The target is the chemotaxis response regulator CheY, a two-component system protein from Desulfonatronum.

Target sequence: MRSLVVDDELVSRSKLQKIMESFGHCDVVDNGDKAVLAVIRALNLDQPYDLILMDIMMPVMDGHEALQRIRKVEKERGVAPGDEARVLVISSLEDQKNVCRAFFRGLASGYLTKPVNRESILKAMQEISF

Starting minibinder sequence: SLKDDLYPFRRVKGIYFFAKHLKEQDIELLKEFKKSIIKEGEKDKFPALRELAKKLKKAKTPEEIVEVLEKFLKKQEKKLKKARKKAAAQ

Structure prediction before any mutation:
């Protein structure tokens, strides 16, 4: 499995990376622009990500904007709906409205509520049939 | 076909689990989520998602919203199992 973690906070990002490395290859980036570039590179190498963990409340480019650009890149490259990277959006309980927005147009596949740990990630992966 | 059944199944499953979460955490947001899923589903290219939108219009209570999603998810799962069986036999 190939995963991408997008999180601007070092401690959270490092924790997610450690968990995801137990499932396979994991790249990490700290903002939405880098997330888009990572997806482009993975597609160019014919090694697309299977799963993206996205912190939706990043300050420079919010996760919604990053997800929209990622979906646009996939569409432009001919990735079919059944072959898109699956996306788990990460948020706090206060931000559940932003998670709802991410489900529109198939941007998000599932959700994670902070605090995140291995067991909550496993549950979320099962709930999206990963 | 298997591809025609896989995406709607995955889509409905994600929607179902998030709707269950909202029912426990924020019923008003669940109502907003239902309306948004209906609005997008009505014009979805997948017939299954258009059908889901019609069924969700009839759900009035939080319990009914989750029940409709659960029943529809089970229906899509059966379709996917049949499609996998048929593909495996070929």
């Amino acid at each position: 499995m190939r995963s991408l973690v997008v999180d601007d906070e070092l401690v959270s990002r490092s924790k997610l990376q450690k968990i995801m490395e137990s499932f396979g290859h994991c790249d990490v980036v700290d903002n939405g622009d880098k997330a888009v570039l990572a997806v482009i590179r993975a597609l160019n190498l014919d090694q697309p990500y299977d799963l993206i963990l996205m912190d939706i409340m990043m300050p420079v480019m919010d996760g919604h904007e990053a997800l929209q650009r990622i979906r646009k890149v996939e569409k432009e490259r001919g990735v079919a709906p059944g072959d898109e990277a699956r996306v788990l959006v990460i948020s706090s309980l206060e931000d559940q409205k932003n998670v709802c927005r991410a489900f529109f147009r198939g941007l998000a596949s599932g959700y994670l509520t902070k605090p995140v740990n291995r067991e909550s990630i496993l549950k979320a992966m099962q709930e999206i049939s990963f | 076909s298997l591809k025609d059944d896989l995406y709607p199944f995955r889509r409905v499953k994600g929607i179902y689990f998030f709707a269950k979460h909202l029912k426990e955490q924020d019923i008003e947001l669940l109502k907003e989520f239902k309306k948004s899923i209906i609005k997008e589903g009505e014009k979805d290219k997948f017939p299954a998602l258009r059908e889901l939108a019609k069924k969700l219009k009839k759900a009035k209570t939080p319990e009914e919203i989750v029940e409709v999603l659960e029943k529809f998810l089970k229906k899509q799962e059966k379709k996917l199992k049949k499609a996998r069986k048929k593909a495996a036999a070929q």

Every structure and outcome here is a computational prediction, and none has been measured.

Is K39->E, in the binder's second helix, favourable or unfavourable for binding?

Result: Favourable, by prediction. Neither lysine nor glutamate makes steady contact with the target, so the interface does not explain the gain. Reversing the charge might help the binder's own electrostatics, but that is a guess. This variant becomes the reference, the design that subsequent mutations are made on and compared with.

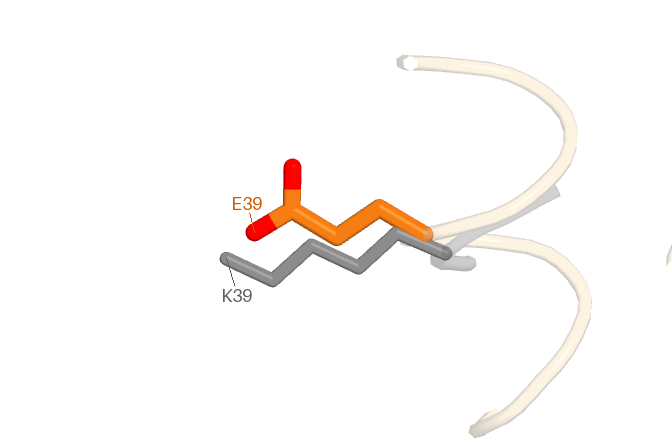
K39->E on the binder, with no target residue near enough to draw; close-ups show the old side chain in grey, the new one in orange and target residues in blue. Only one of the repeated predictions is pictured each time, with dashes for its possible hydrogen bonds; the text follows the consensus of the predictions, so the two can differ.

Is I37->F, also in the second helix, likely to strengthen binding?

Result: No, it is predicted to weaken it greatly. The isoleucine rests against target F104, whereas the phenylalanine finds no lasting partner. Both are hydrophobic, so the likely problem is shape: a large, flat ring may not fit where a compact, branched side chain does.

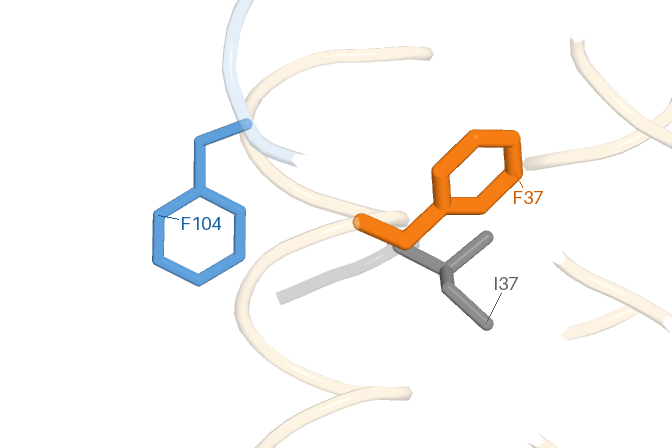
I37->F beside target F104.

Could you say whether F18->Y + A89->R is a favourable change?

Result: No, it is computed to be highly unfavourable. In the reference, F18 reaches from the binder's first helix into a largely hydrophobic patch formed by target V99, C100, F103 and Y111. A89, in the fourth helix, has no stable contact. The variant cannot be placed reliably on the target, and although position 18 is the natural suspect, this pair cannot separate the two mutations.

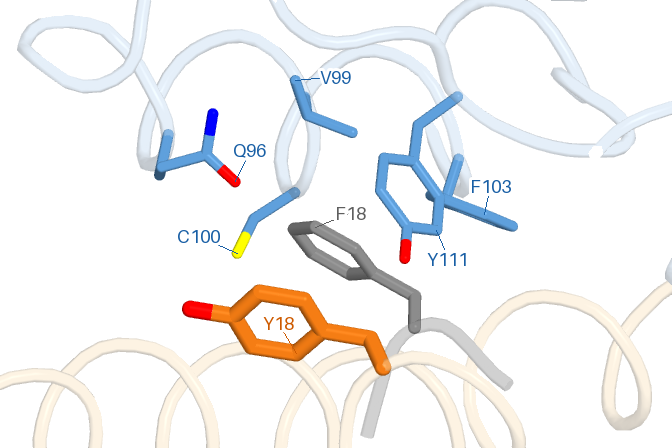
F18->Y laid onto the reference pose, with target Q96, V99, C100, F103 and Y111.

Does F17->N + F18->Y, in the first helix, help or hurt binding?

Result: It hurts, and the predicted loss is large. F17 lies against target E127, while the smaller, polar asparagine only grazes target Y111. Y18 keeps target V99, F103 and Y111 but trades C100 for Q96. Binder R11 gains contact with target G106 and loses its hydrogen bond to the target F103 backbone, and the bond from binder K13 to target S129 also goes. Either mutation could be responsible.

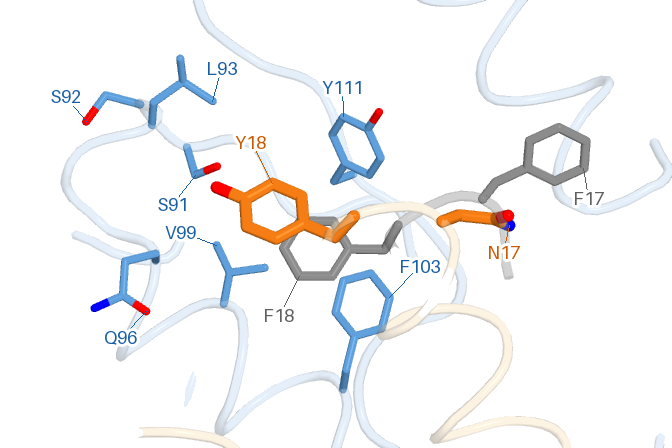
F17->N + F18->Y, with target residues including L93, Q96, V99, F103 and Y111.

Should we expect F18->I to strengthen binding?

Result: No, the model points to much weaker binding. The ring's contacts with target V99, C100, F103 and Y111 give way to an uncertain binding pose. Isoleucine is still hydrophobic, but it is shorter and branches near the backbone, so it probably cannot cover the same patch.

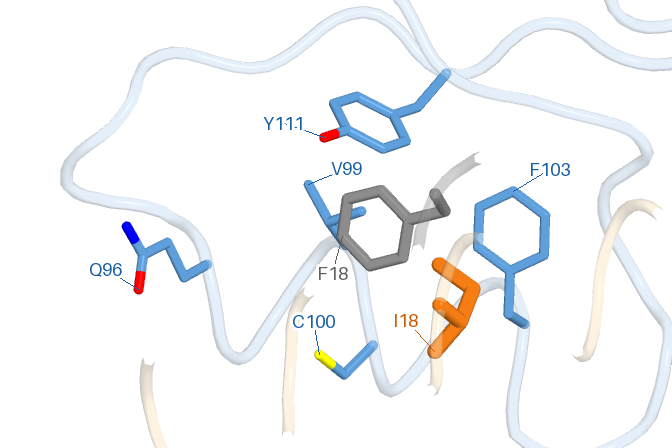
F18->I among target Q96, V99, C100, F103 and Y111.

Would E32->F, in the second helix, be a favourable change?

Result: It looks neutral in the prediction. The glutamate has no steady target partner, and the phenylalanine settles against K97 and C100 on a target helix. The added contact brings no clear benefit, so the reference keeps E32.

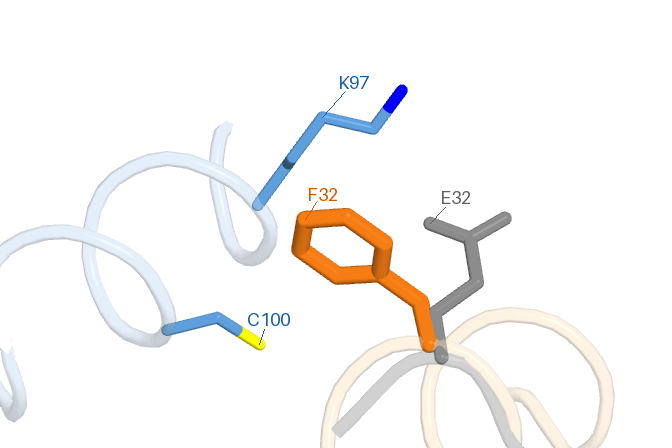
E32->F next to target K97 and C100.

Is L6->I + F33->L favourable or unfavourable?

Result: Unfavourable, according to the model. L6, in the first helix, only brushes G82 in a target loop, and isoleucine loses even that. F33, in the second helix, meets target C100 and F103, while leucine reaches only C100. The lost contact between aromatic rings is a plausible cause, though this variant does not isolate it.

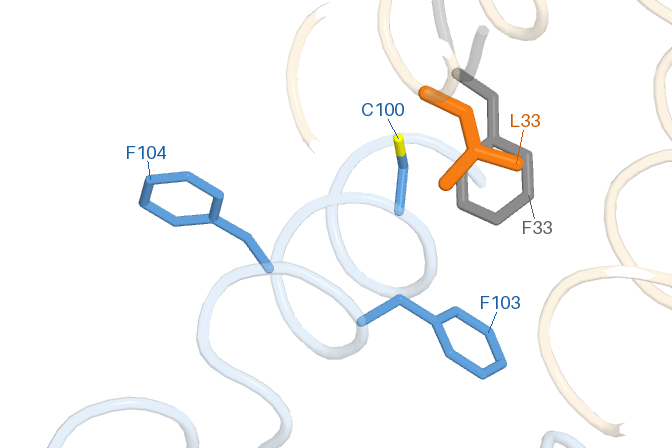
F33->L with target C100, F103 and F104.

Is R10->I + E40->S likely to tighten binding?

Result: No, predicted binding is far weaker. R10, in the first helix, hydrogen-bonds to the backbone of target G82 and lies along target R86, despite their shared positive charge. E40, in the second helix, leans on target F104. Both replacements are shorter, and isoleucine has no side-chain hydrogen bond to offer. No dependable pose emerges, and the cost cannot be assigned to either mutation alone.

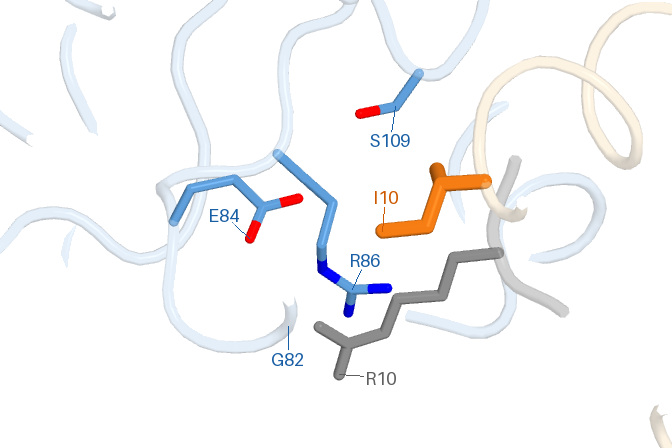
R10->I laid onto the reference pose, with target G82, E84, R86 and S109.

Can you tell whether F18->L is good for binding?

Result: It is predicted to be very unfavourable. Leucine still touches target V99, F103 and Y111, losing only C100. As with isoleucine, being hydrophobic is not enough, which suggests that this patch prefers the broad face of a ring.

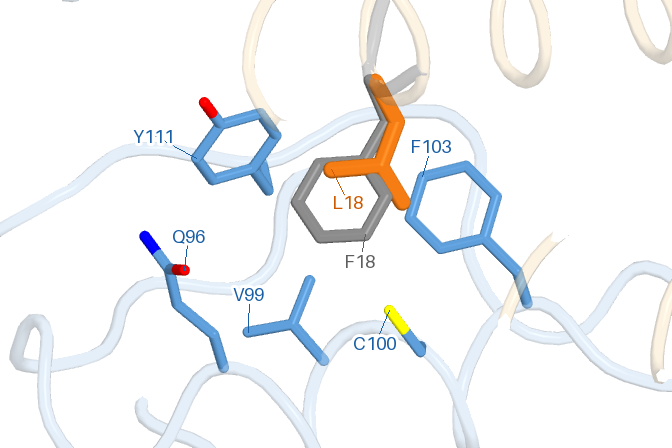
F18->L among target Q96, V99, C100, F103 and Y111.

Does L29->F, in the second helix, work for or against binding?

Result: Against it, by a wide computed margin. Leucine nestles against target Q96, K97 and C100. Phenylalanine meets target D95 and Q96 instead, and binder I37 picks up target C100. The ring may be too bulky for the leucine's place, ending up beside more polar neighbours.

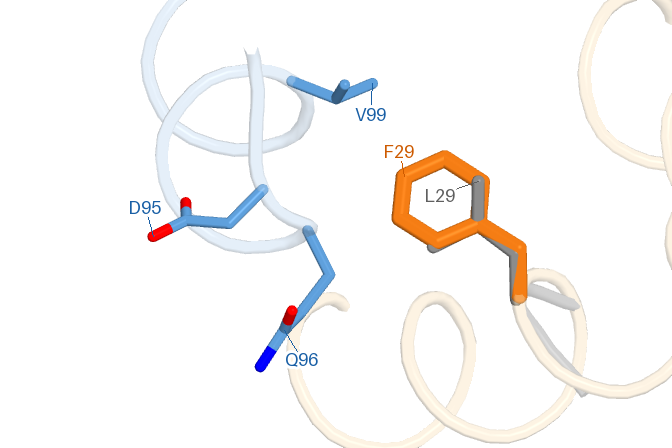
L29->F with the old binder laid onto the new pose, near target D95, Q96 and V99.

Is F18->Y on its own likely to strengthen binding?

Result: No, it is expected to weaken this reference greatly. Tyrosine only adds a hydroxyl to the ring that sits among target V99, C100, F103 and Y111, yet the model finds no convincing placement for the binder. Perhaps the hydroxyl lacks room or a polar partner in this arrangement. The mutation is enough to produce the kind of loss seen in both earlier pairs containing it.

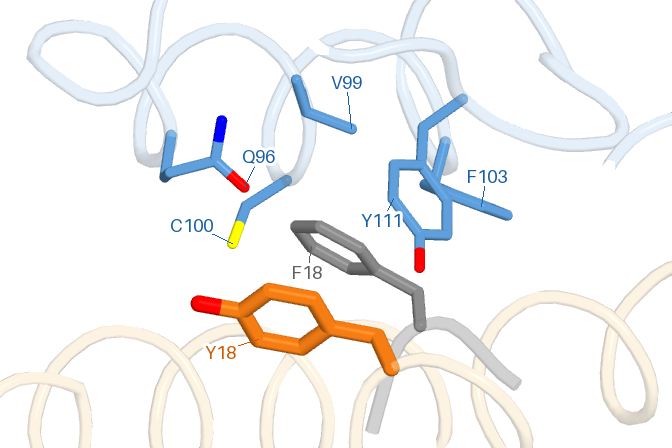
F18->Y laid onto the reference pose, with target Q96, V99, C100, F103 and Y111.

Could you say whether F46->N, in a binder loop, is favourable?

Result: No, it is modelled as strongly unfavourable. F46 rests on P81 in a target loop, and aromatic rings pair well with proline. With the small, polar asparagine, the binder's position becomes uncertain. The loss may reflect that contact, a role for F46 in the binder's own fold, or both.

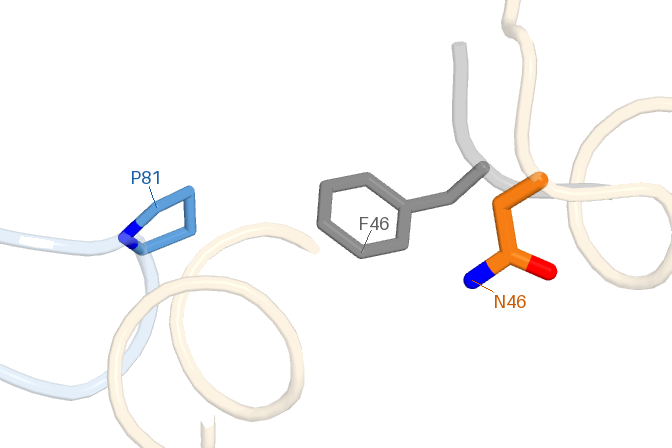
F46->N laid onto the reference pose, beside target P81.

Is L6->P favourable or unfavourable for binding?

Result: Very unfavourable, in the prediction, and the variant has no trustworthy pose. The leucine's faint contact with target G82 hardly explains so large an effect. More likely, proline disturbs the first helix, since it lacks the backbone NH used in helical hydrogen bonding.

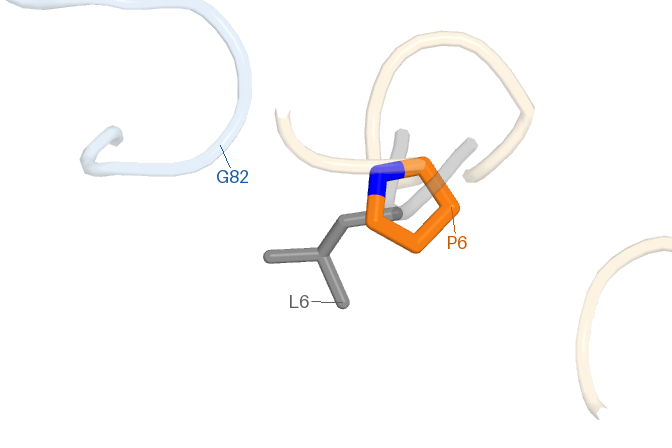
L6->P near target G82.

Is I37->P likely to improve binding?

Result: No, computed binding is much weaker. Proline still touches target F104, as isoleucine does, but the pose shifts. Binder R10 and K13 lose their hydrogen bonds to target G82 and S129, and binder F17 leaves target E127. Binder Y7 gains contact with target G82, and binder R11 with target G106 and the F104 backbone, without making up the difference. Proline may distort the second helix enough to reposition the first.

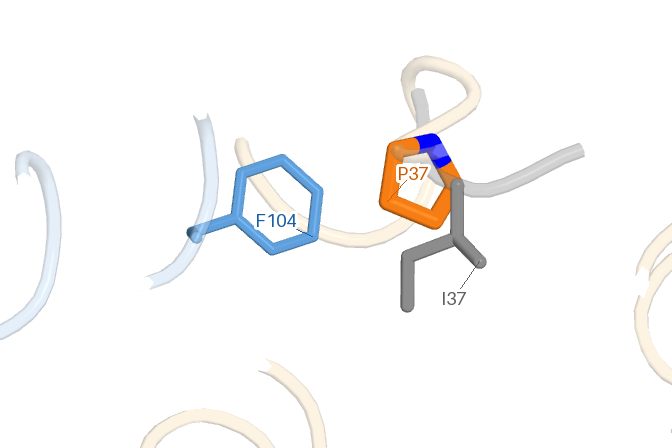
I37->P with the old binder laid onto the new pose, beside target F104.

Would F33->L alone be a favourable change?

Result: No, it is predicted to be unfavourable. Leucine again keeps target C100 and loses F103, even as binder Y7 and R11 gain contact with target G82 and G106. This mutation is therefore sufficient for a setback like that of L6->I + F33->L, probably because leucine covers less of the target helix.

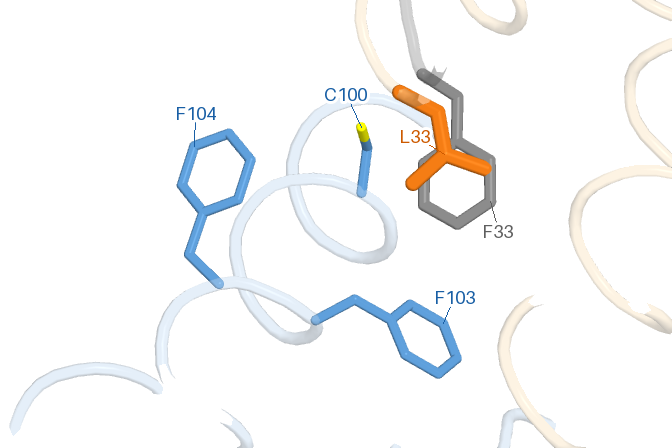
F33->L with target C100, F103 and F104.

Does H21->F + E63->D help or hurt binding?

Result: It helps, the model predicts. H21, in the first helix, hydrogen-bonds to target Q96 and touches target Y111. Phenylalanine gives up that bond, keeps Y111, and adds target L93 and T113, a surface that plausibly suits a nonpolar ring. Position 63, in the fourth helix, has no steady target contact with either acid. H21->F is the likelier contributor, but it is not tested alone. Both mutations enter the reference.

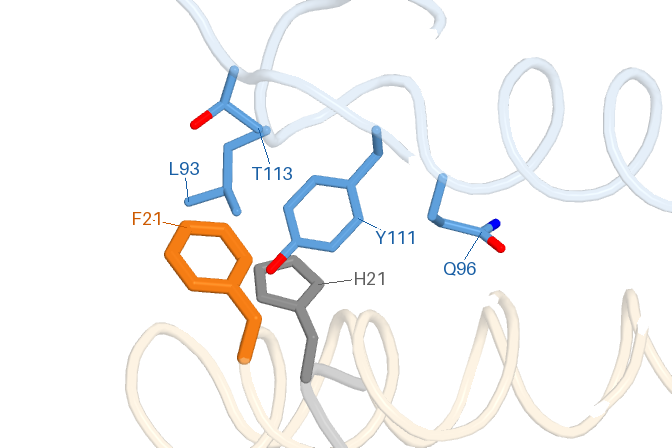
H21->F with target L93, Q96, Y111 and T113.

Is F18->Y likely to strengthen binding in this updated reference?

Result: Yes, here it is predicted to. F18 now touches target Q96, V99 and Y111, and no longer C100 or F103. Tyrosine keeps those contacts and recovers F103. The same mutation was very costly before H21->F + E63->D, so its effect depends on the background. F21 sits about a helical turn away and may position the ring so that the hydroxyl fits, although no hydrogen bond from it is evident. Y18 is kept.

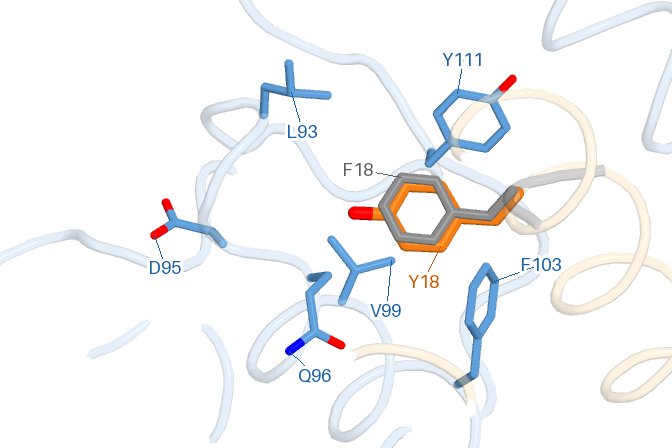
F18->Y with target L93, D95, Q96, V99, F103 and Y111.

The best design overall carries F18->Y + H21->F + K39->E + E63->D. It is predicted to bind far better than the starting design, with a confidently modelled interface.

Final sequence: SLKDDLYPFRRVKGIYFYAKFLKEQDIELLKEFKKSIIEEGEKDKFPALRELAKKLKKAKTPDEIVEVLEKFLKKQEKKLKKARKKAAAQ

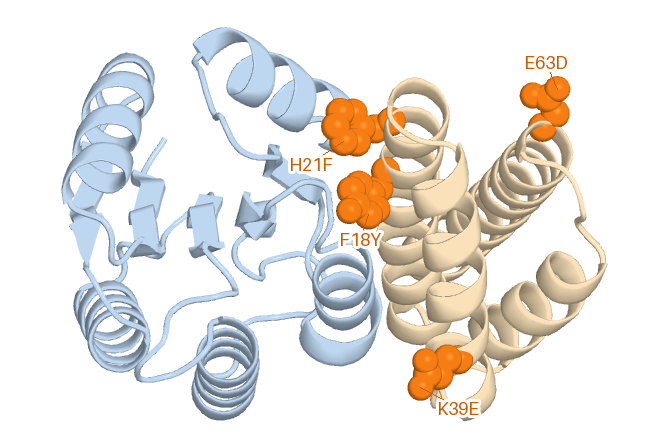
The whole final complex, with the target in pale blue, the binder in pale orange and side chains that differ from the start as orange spheres.

For this target, the predictions favour a binder that covers the helix from Q96 to R105 and the neighbouring Y111 with well-fitted, mostly hydrophobic side chains. Binder position 18 needs an aromatic ring against target V99, F103 and Y111: phenylalanine in the earlier background, and tyrosine once F21 and D63 are present. F21 extends that coverage to target L93 and T113. On the second helix, the predictions prefer phenylalanine at 33 near target C100, isoleucine at 37 against target F104, and leucine at 29, which ends up beside target L93 and E94. They also favour keeping binder F46 and E39, though neither has a steady target contact in the final model.

Polar contacts surround this centre in the final model. Binder R10 and R11 hydrogen-bond to the backbone of target G82 and F103, binder Y7, K13 and S36 bond to target E84, S129 and Q96 respectively, and binder E40 forms a salt bridge with target R105. None of these is tested individually. The predictions argue against leucine or isoleucine at binder position 18, leucine at 33, phenylalanine at 29 or 37, asparagine at 46, and proline at the helical positions 6 and 37.